# A nanobody against the helix and strand of a DUF2188 domain

The surface covered by this nanobody is one face of a helix and the edge of a neighbouring strand, where charged side chains lie among nonpolar ones. It belongs to a DUF2188 domain-containing protein from the Burkholderia cepacia complex. All structures and binding effects here are computed estimates, awaiting confirmation by experiment.

Target sequence: MDHDSFRVGDHEYRFNAVPLTDGGWTTSIVHIDHGKFPPNEQRVDGSKRFATEDDARAHAEVMAHDLAKRQLDETHE

Starting nanobody: QVQLVESGGGLVQAEGSLRLSCLVSGDGVDLNFVGWYRQAPGKQREFVARILLGDDTEYADSVRGRFTISKDNSKKTLYLQMGSLQPEDTAVYYCRLVFSRVYWGQGTQVTVSS

Predicted starting complex, target first:
Amino acid sequence: MDHDSFRVGDHEYRFNAVPLTDGGWTTSIVHIDHGKFPPNEQRVDGSKRFATEDDARAHAEVMAHDLAKRQLDETHE
Amino acid sequence: QVQLVESGGGLVQAEGSLRLSCLVSGDGVDLNFVGWYRQAPGKQREFVARILLGDDTEYADSVRGRFTISKDNSKKTLYLQMGSLQPEDTAVYYCRLVFSRVYWGQGTQVTVSS
């Protein structure tokens, strides 16, 4: 079971905490569109800094879910 | 503010069943990303089941076929129907919501006796 990702249809969202050199953490999302050939991969980096890996990962997960919700809303127009 | 309150845990014999509930409250809350996790004594918290955007479900291999996750959006309630329970299912069960942040409930104890 992959706790760092989820799919909505052909769209996969991977979310990560990324360590900074000062001991802090930031966030990164990778969005993969498996409906393309080859799969289209895009990266979205966060700008917030977190003191712990767990806080960054939780924020990255929220970011990824928000991105997925916006993606779904756009396809229903 | 968002709150999650689990209920339905208890003591049950092996091969028995339980239904857990998680009441979610808060203005504007949705249940697009909700799930159940569990933690046995001395072990790491582990994934059990989740509902994703579009209502797809996922299960840990250890519970697939025995547990069923469901939700009632009108009641803002997440459920876990647990069947064919075994002593290895003994744990504190937590509901989890991803919304404005990650929210956890307080947990409900499930104890399965042999």

Residues are numbered sequentially along each chain, without an antibody numbering scheme. Each mutant is built from and compared with the reference, the best design so far. Mutations are always in the binder.

## Contacts along the helix and strand

What does Asp30→Tyr + Leu53→Tyr do? Predicted binding is greatly reduced. Asp30 in CDR1 forms a salt bridge with target Lys69, and Leu53 in CDR2 rests against target Val8, Ala68, Lys69 and Leu72. The mutant has no reliable pose, and either lost charge or added bulk could be responsible.

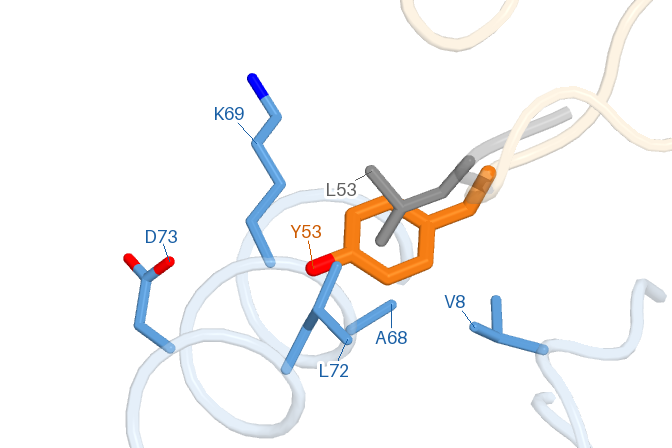
Leu53→Tyr laid onto the earlier pose near target Val8, Ala68, Lys69 and Leu72, with the old side chain gray, the new one orange and target residues blue. These views use one predicted model apiece and draw its polar contacts as dashes; the text counts only contacts that most of the models share.

How about Phe33→Tyr + Val102→Ile? The pair is predicted to be helpful and becomes the reference. In CDR1, Tyr33 keeps the ring's contacts with target Phe6 and His65, gives up Lys69, and gains packing and a hydrogen bond with Glu61. In CDR3, the longer Ile102 touches target Glu61 as well as Ala58. Both plausibly contribute.

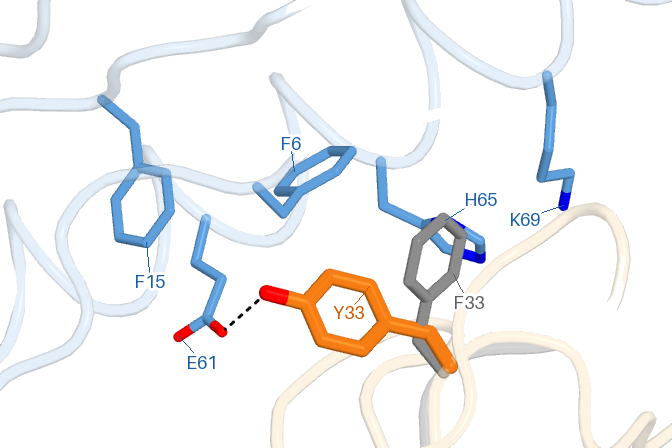
Phe33→Tyr with target Phe6, Glu61, His65 and Lys69.

What follows from Arg50→Met? It is expected to hurt badly. Arg50 in CDR2 hydrogen-bonds to the backbone of target Ser5. Methionine is also long but cannot donate that bond, which may be why no dependable pose emerges.

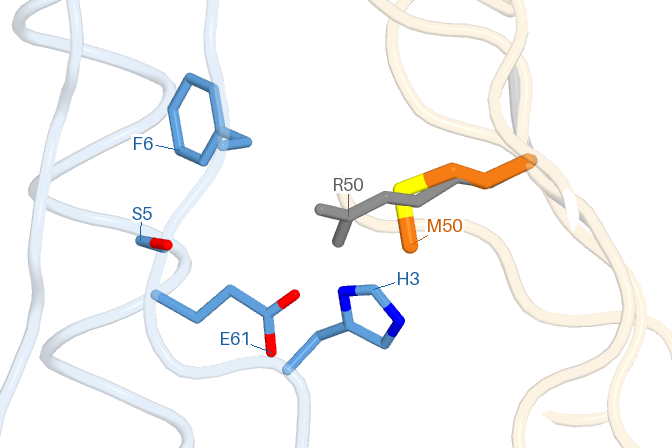
Arg50→Met laid onto the earlier pose near target Ser5 and Phe6.

And Val98→His, in CDR3? This mutant is far inferior by the score. Val98 nestles among target Glu61, Val62 and His65. The mutant docks differently, with His98 against target Arg70, Asp73 and Glu74, hydrogen-bonding to Glu74 and through backbone to Arg70. The larger, polar ring probably fits the original site poorly.

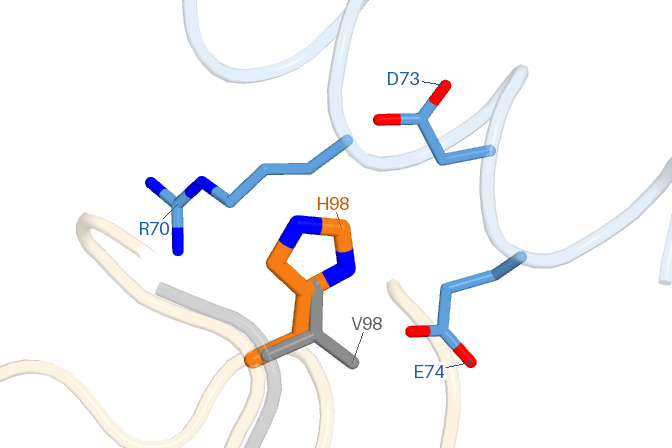
Val98→His with target Arg70, Asp73 and Glu74, the old binder laid onto the new pose.

What happens with Tyr33→Ile + Val98→Ala? Predicted binding is sharply reduced, and the pose becomes uncertain. Isoleucine lacks the ring and hydroxyl that meet target Phe6, Glu61 and His65, while alanine offers the helix less surface than valine. Either loss could matter.

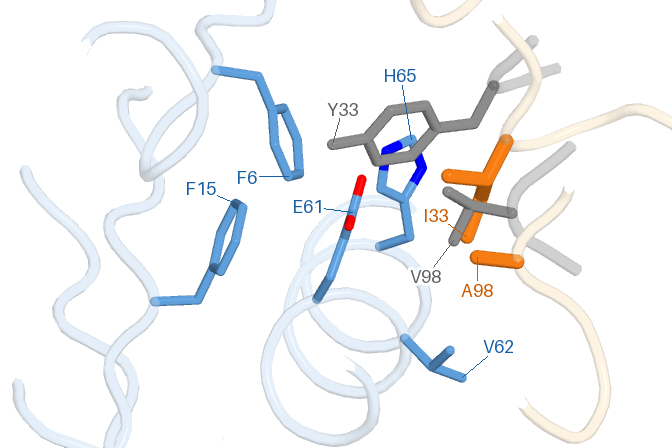
Tyr33→Ile + Val98→Ala with target Phe6, Glu61, Val62 and His65.

Where does Arg50→Ser leave the design? It is predicted to be very harmful, with no convincing pose. Serine can donate a hydrogen bond but is probably too short to reach target Ser5. Together with methionine, it suggests that this position needs both reach and a donor, or perhaps the positive charge itself.

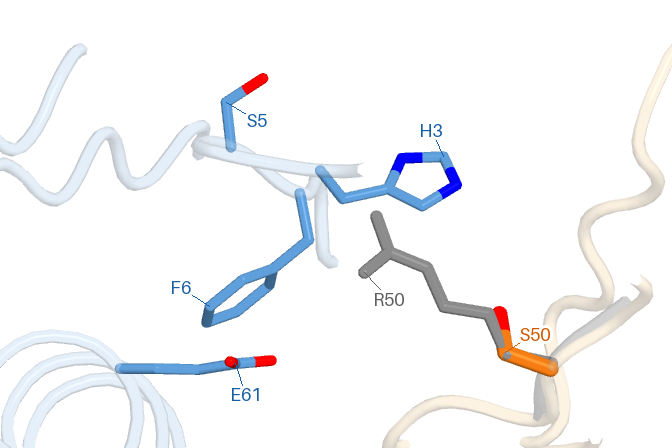
Arg50→Ser with target Ser5 and Phe6.

How does Tyr33→Phe + Arg96→Lys compare? It is inferior by the score. Phe33 still touches target Phe6 and His65 but loses both packing and hydrogen bonding with Glu61. Lys96 in CDR3 preserves arginine's salt bridge to that glutamate. The missing hydroxyl is the more visible suspect, though lysine may share the blame.

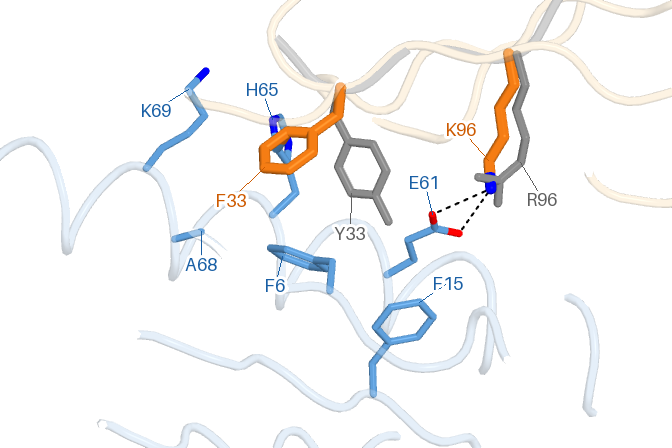
Tyr33→Phe + Arg96→Lys with target Phe6, Glu61 and His65.

What is the effect of Val98→Ile? It is expected to hurt severely. Isoleucine adds just one carbon to the side chain lying among target Glu61, Val62 and His65, yet the binder can no longer be placed with confidence. Space here appears to be tight.

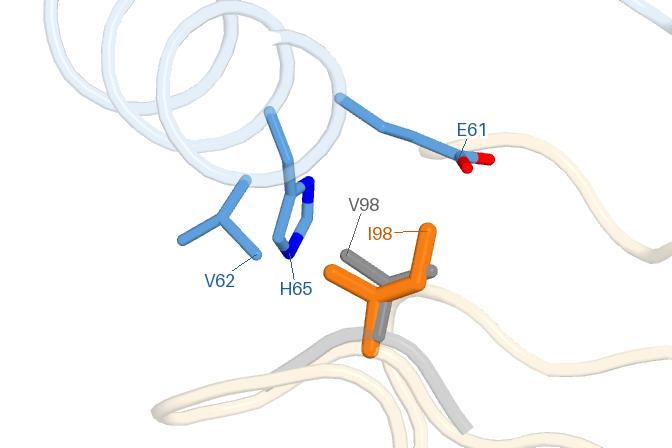
Val98→Ile laid onto the earlier pose near target Glu61, Val62 and His65.

## The CDR1 and CDR2 side of the interface

What about Asn32→Thr + Leu53→Pro? Predicted binding is improved, and both mutations are carried forward. Asn32 in CDR1 only grazes target His65, whereas Thr32 hydrogen-bonds to it. Leu53 lies against target Ala68, Lys69 and Leu72 in the outgoing reference, while Pro53 meets Phe6, Val8 and Ala68, spanning strand and helix. Proline may also stiffen the loop, but the two mutations' shares are unknown.

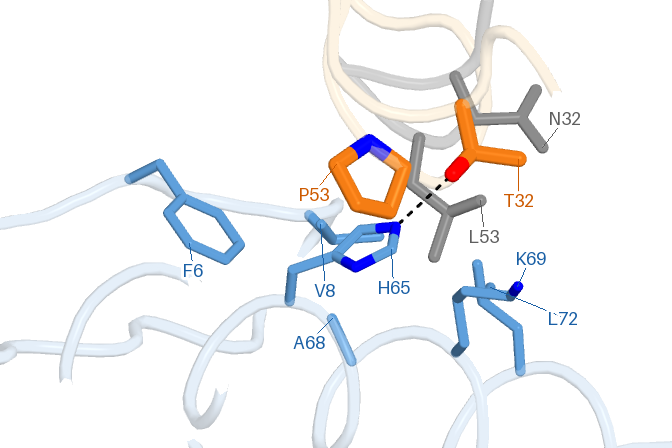
Asn32→Thr + Leu53→Pro with target Phe6, Val8, His65 and Ala68.

How does Leu52→Ala + Arg96→Phe fare? The pair is predicted to be strongly harmful and yields no trustworthy pose. Alanine trims away the CDR2 side chain that covers target Phe6, and phenylalanine cannot form the salt bridge to target Glu61. Either could explain the result.

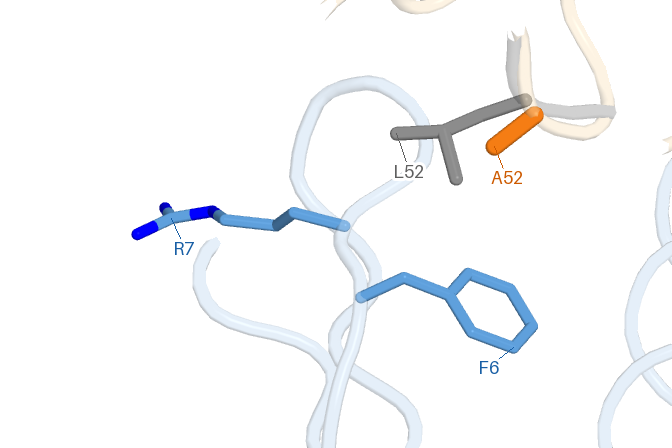
Leu52→Ala laid onto the earlier pose near target Phe6 and Arg7.

What comes of Thr32→Glu + Val98→Thr? Predicted binding is much reduced, and the docking is unresolved. Glutamate puts a longer, charged group where threonine bonds to target His65. Thr98 keeps valine's shape but brings a hydroxyl to the contact with target Glu61, Val62 and His65. Burying it may be costly, although its effect is not isolated.

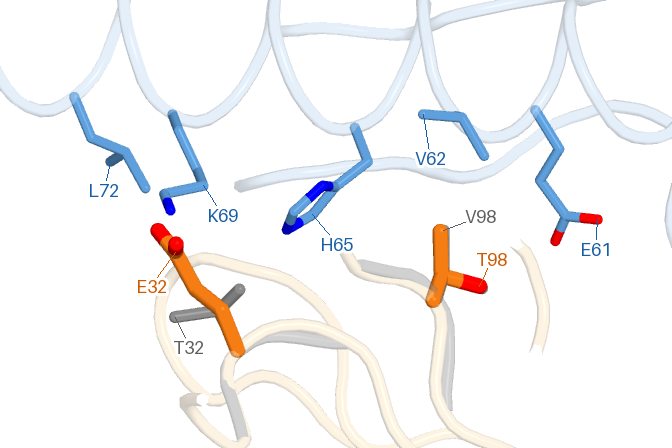
Thr32→Glu + Val98→Thr laid onto the earlier pose near target Glu61, Val62 and His65.

What if two starting residues return, with Tyr33→Phe + Pro53→Leu? The mutant is far inferior by the score. Phe33 trades target Glu61, hydrogen bond included, for Lys69. Leu53 regains target Lys69 and Leu72 but leaves Phe6. Since Thr32 and Ile102 remain, at least one of Tyr33 and Pro53 evidently matters in its own right.

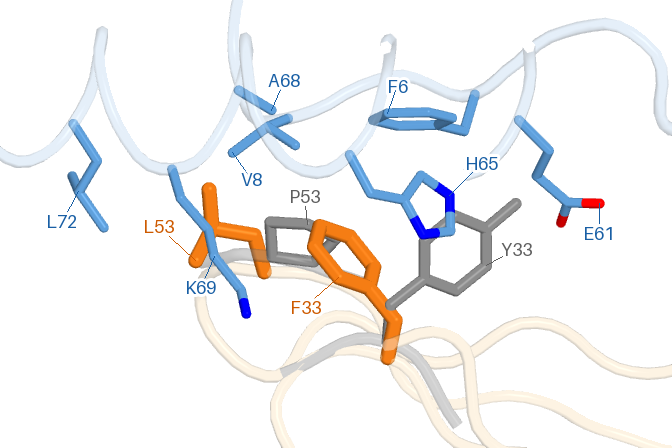
Tyr33→Phe + Pro53→Leu with target Phe6, Glu61, Lys69 and Leu72.

What does Asp56→Tyr bring to CDR2? It is expected to help, and the mutant takes over as the reference. Asp56 hardly reaches target Gly9, while tyrosine lies across Val8 and Gly9, a small nonpolar patch likely to suit a ring better than a charge. Elsewhere, Pro53 exchanges target Phe6 for His65, and Val98 gains a backbone hydrogen bond with His65. This resettling may be part of the gain.

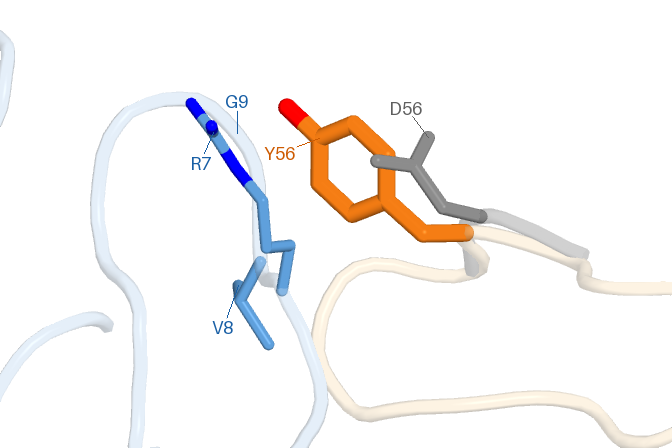
Asp56→Tyr with target Arg7, Val8 and Gly9.

And Tyr33→His? Predicted binding is essentially unchanged, so the reference keeps tyrosine. His33 still meets target Phe6 and His65, but hydrogen-bonds to His65 instead of Glu61. Target His65 loses its hydrogen bonds with Thr32 and Val98 and its contact with Pro53, while binder Glu58 gains a hydrogen bond to the backbone of target Arg7. These exchanges seem to balance, so the bond from position 33 to Glu61 looks replaceable.

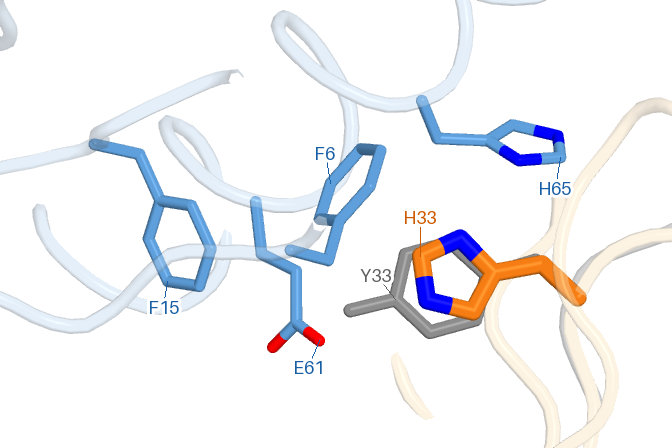
Tyr33→His with target Phe6, Glu61 and His65.

## Around the rim

What is the outcome of Gly54→Ser + Glu58→Arg, both in CDR2? The pair is predicted to be highly harmful, leaving no credible pose. Gly54 only brushes target Leu72, and binder Glu58 only skims target Phe6 and Arg7, so these contacts explain little. The loop may need glycine's flexibility, or the new arginine may repel target Arg7.

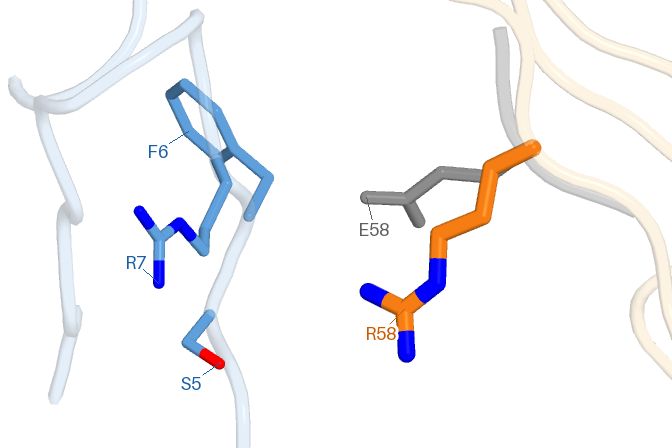
Glu58→Arg laid onto the earlier pose near target Ser5, Phe6 and Arg7.

How does CDR3 respond to Arg96→Tyr + Arg101→Trp? Predicted binding is reduced. Tyr96 loses the salt bridge and scarcely touches target Glu61. Trp101 settles against target Ala58 and His59, whereas Arg101 only grazes Val62. Binder Arg50 picks up a salt bridge to target Glu61 and a contact with His3, and binder Glu58 meets target Phe6, but Pro53 leaves target Val8. The gains apparently fall short of the losses.

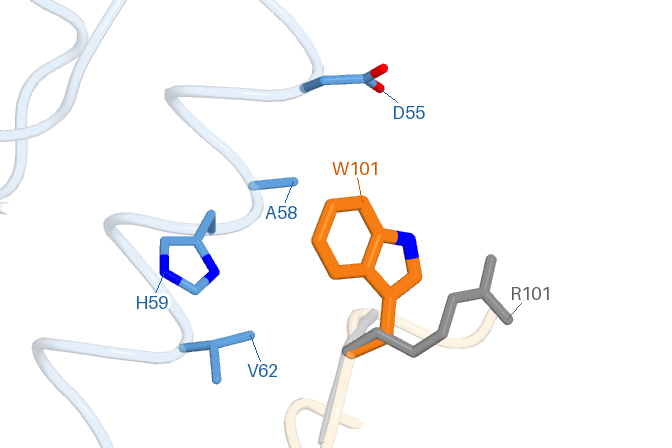
Arg101→Trp with target Ala58, His59 and Val62.

## What this surface asks of a binder

The best design carries Asn32→Thr + Phe33→Tyr + Leu53→Pro + Asp56→Tyr + Val102→Ile. Its modelled interface is confident, and its predicted binding is greatly improved over the start.

Final nanobody: QVQLVESGGGLVQAEGSLRLSCLVSGDGVDLTYVGWYRQAPGKQREFVARILPGDYTEYADSVRGRFTISKDNSKKTLYLQMGSLQPEDTAVYYCRLVFSRIYWGQGTQVTVSS

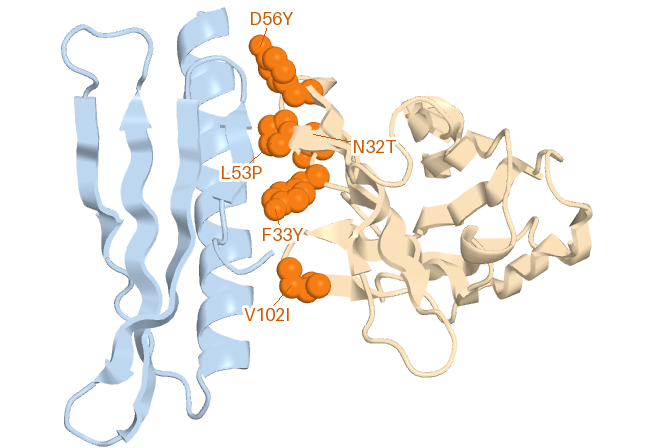
The whole final complex, target pale blue and binder pale orange, with side chains that differ from the start as orange spheres.

Along the helix, the predictions favor valine at binder position 98, fitted among target Glu61, Val62 and His65, and a ring that can hydrogen-bond, tyrosine or histidine, at 33. On the strand, they favor arginine at 50 for the backbone of target Ser5 and tyrosine at 56 over target Val8 and Gly9.

Other preferences rest on paired mutations and are less certain. They are Thr32 bonding to target His65, Pro53 between strand and helix, Leu52 on target Phe6, Ile102 by target Ala58, and salt bridges from Asp30 to target Lys69 and from Arg96 to target Glu61.

The predictions argue most clearly against enlarging Val98 or replacing Arg50 with an uncharged side chain. More tentatively, they warn against shrinking Val98 or making it polar, removing the ring at 33 or the charge at 96, and changing Gly54 and Glu58 together.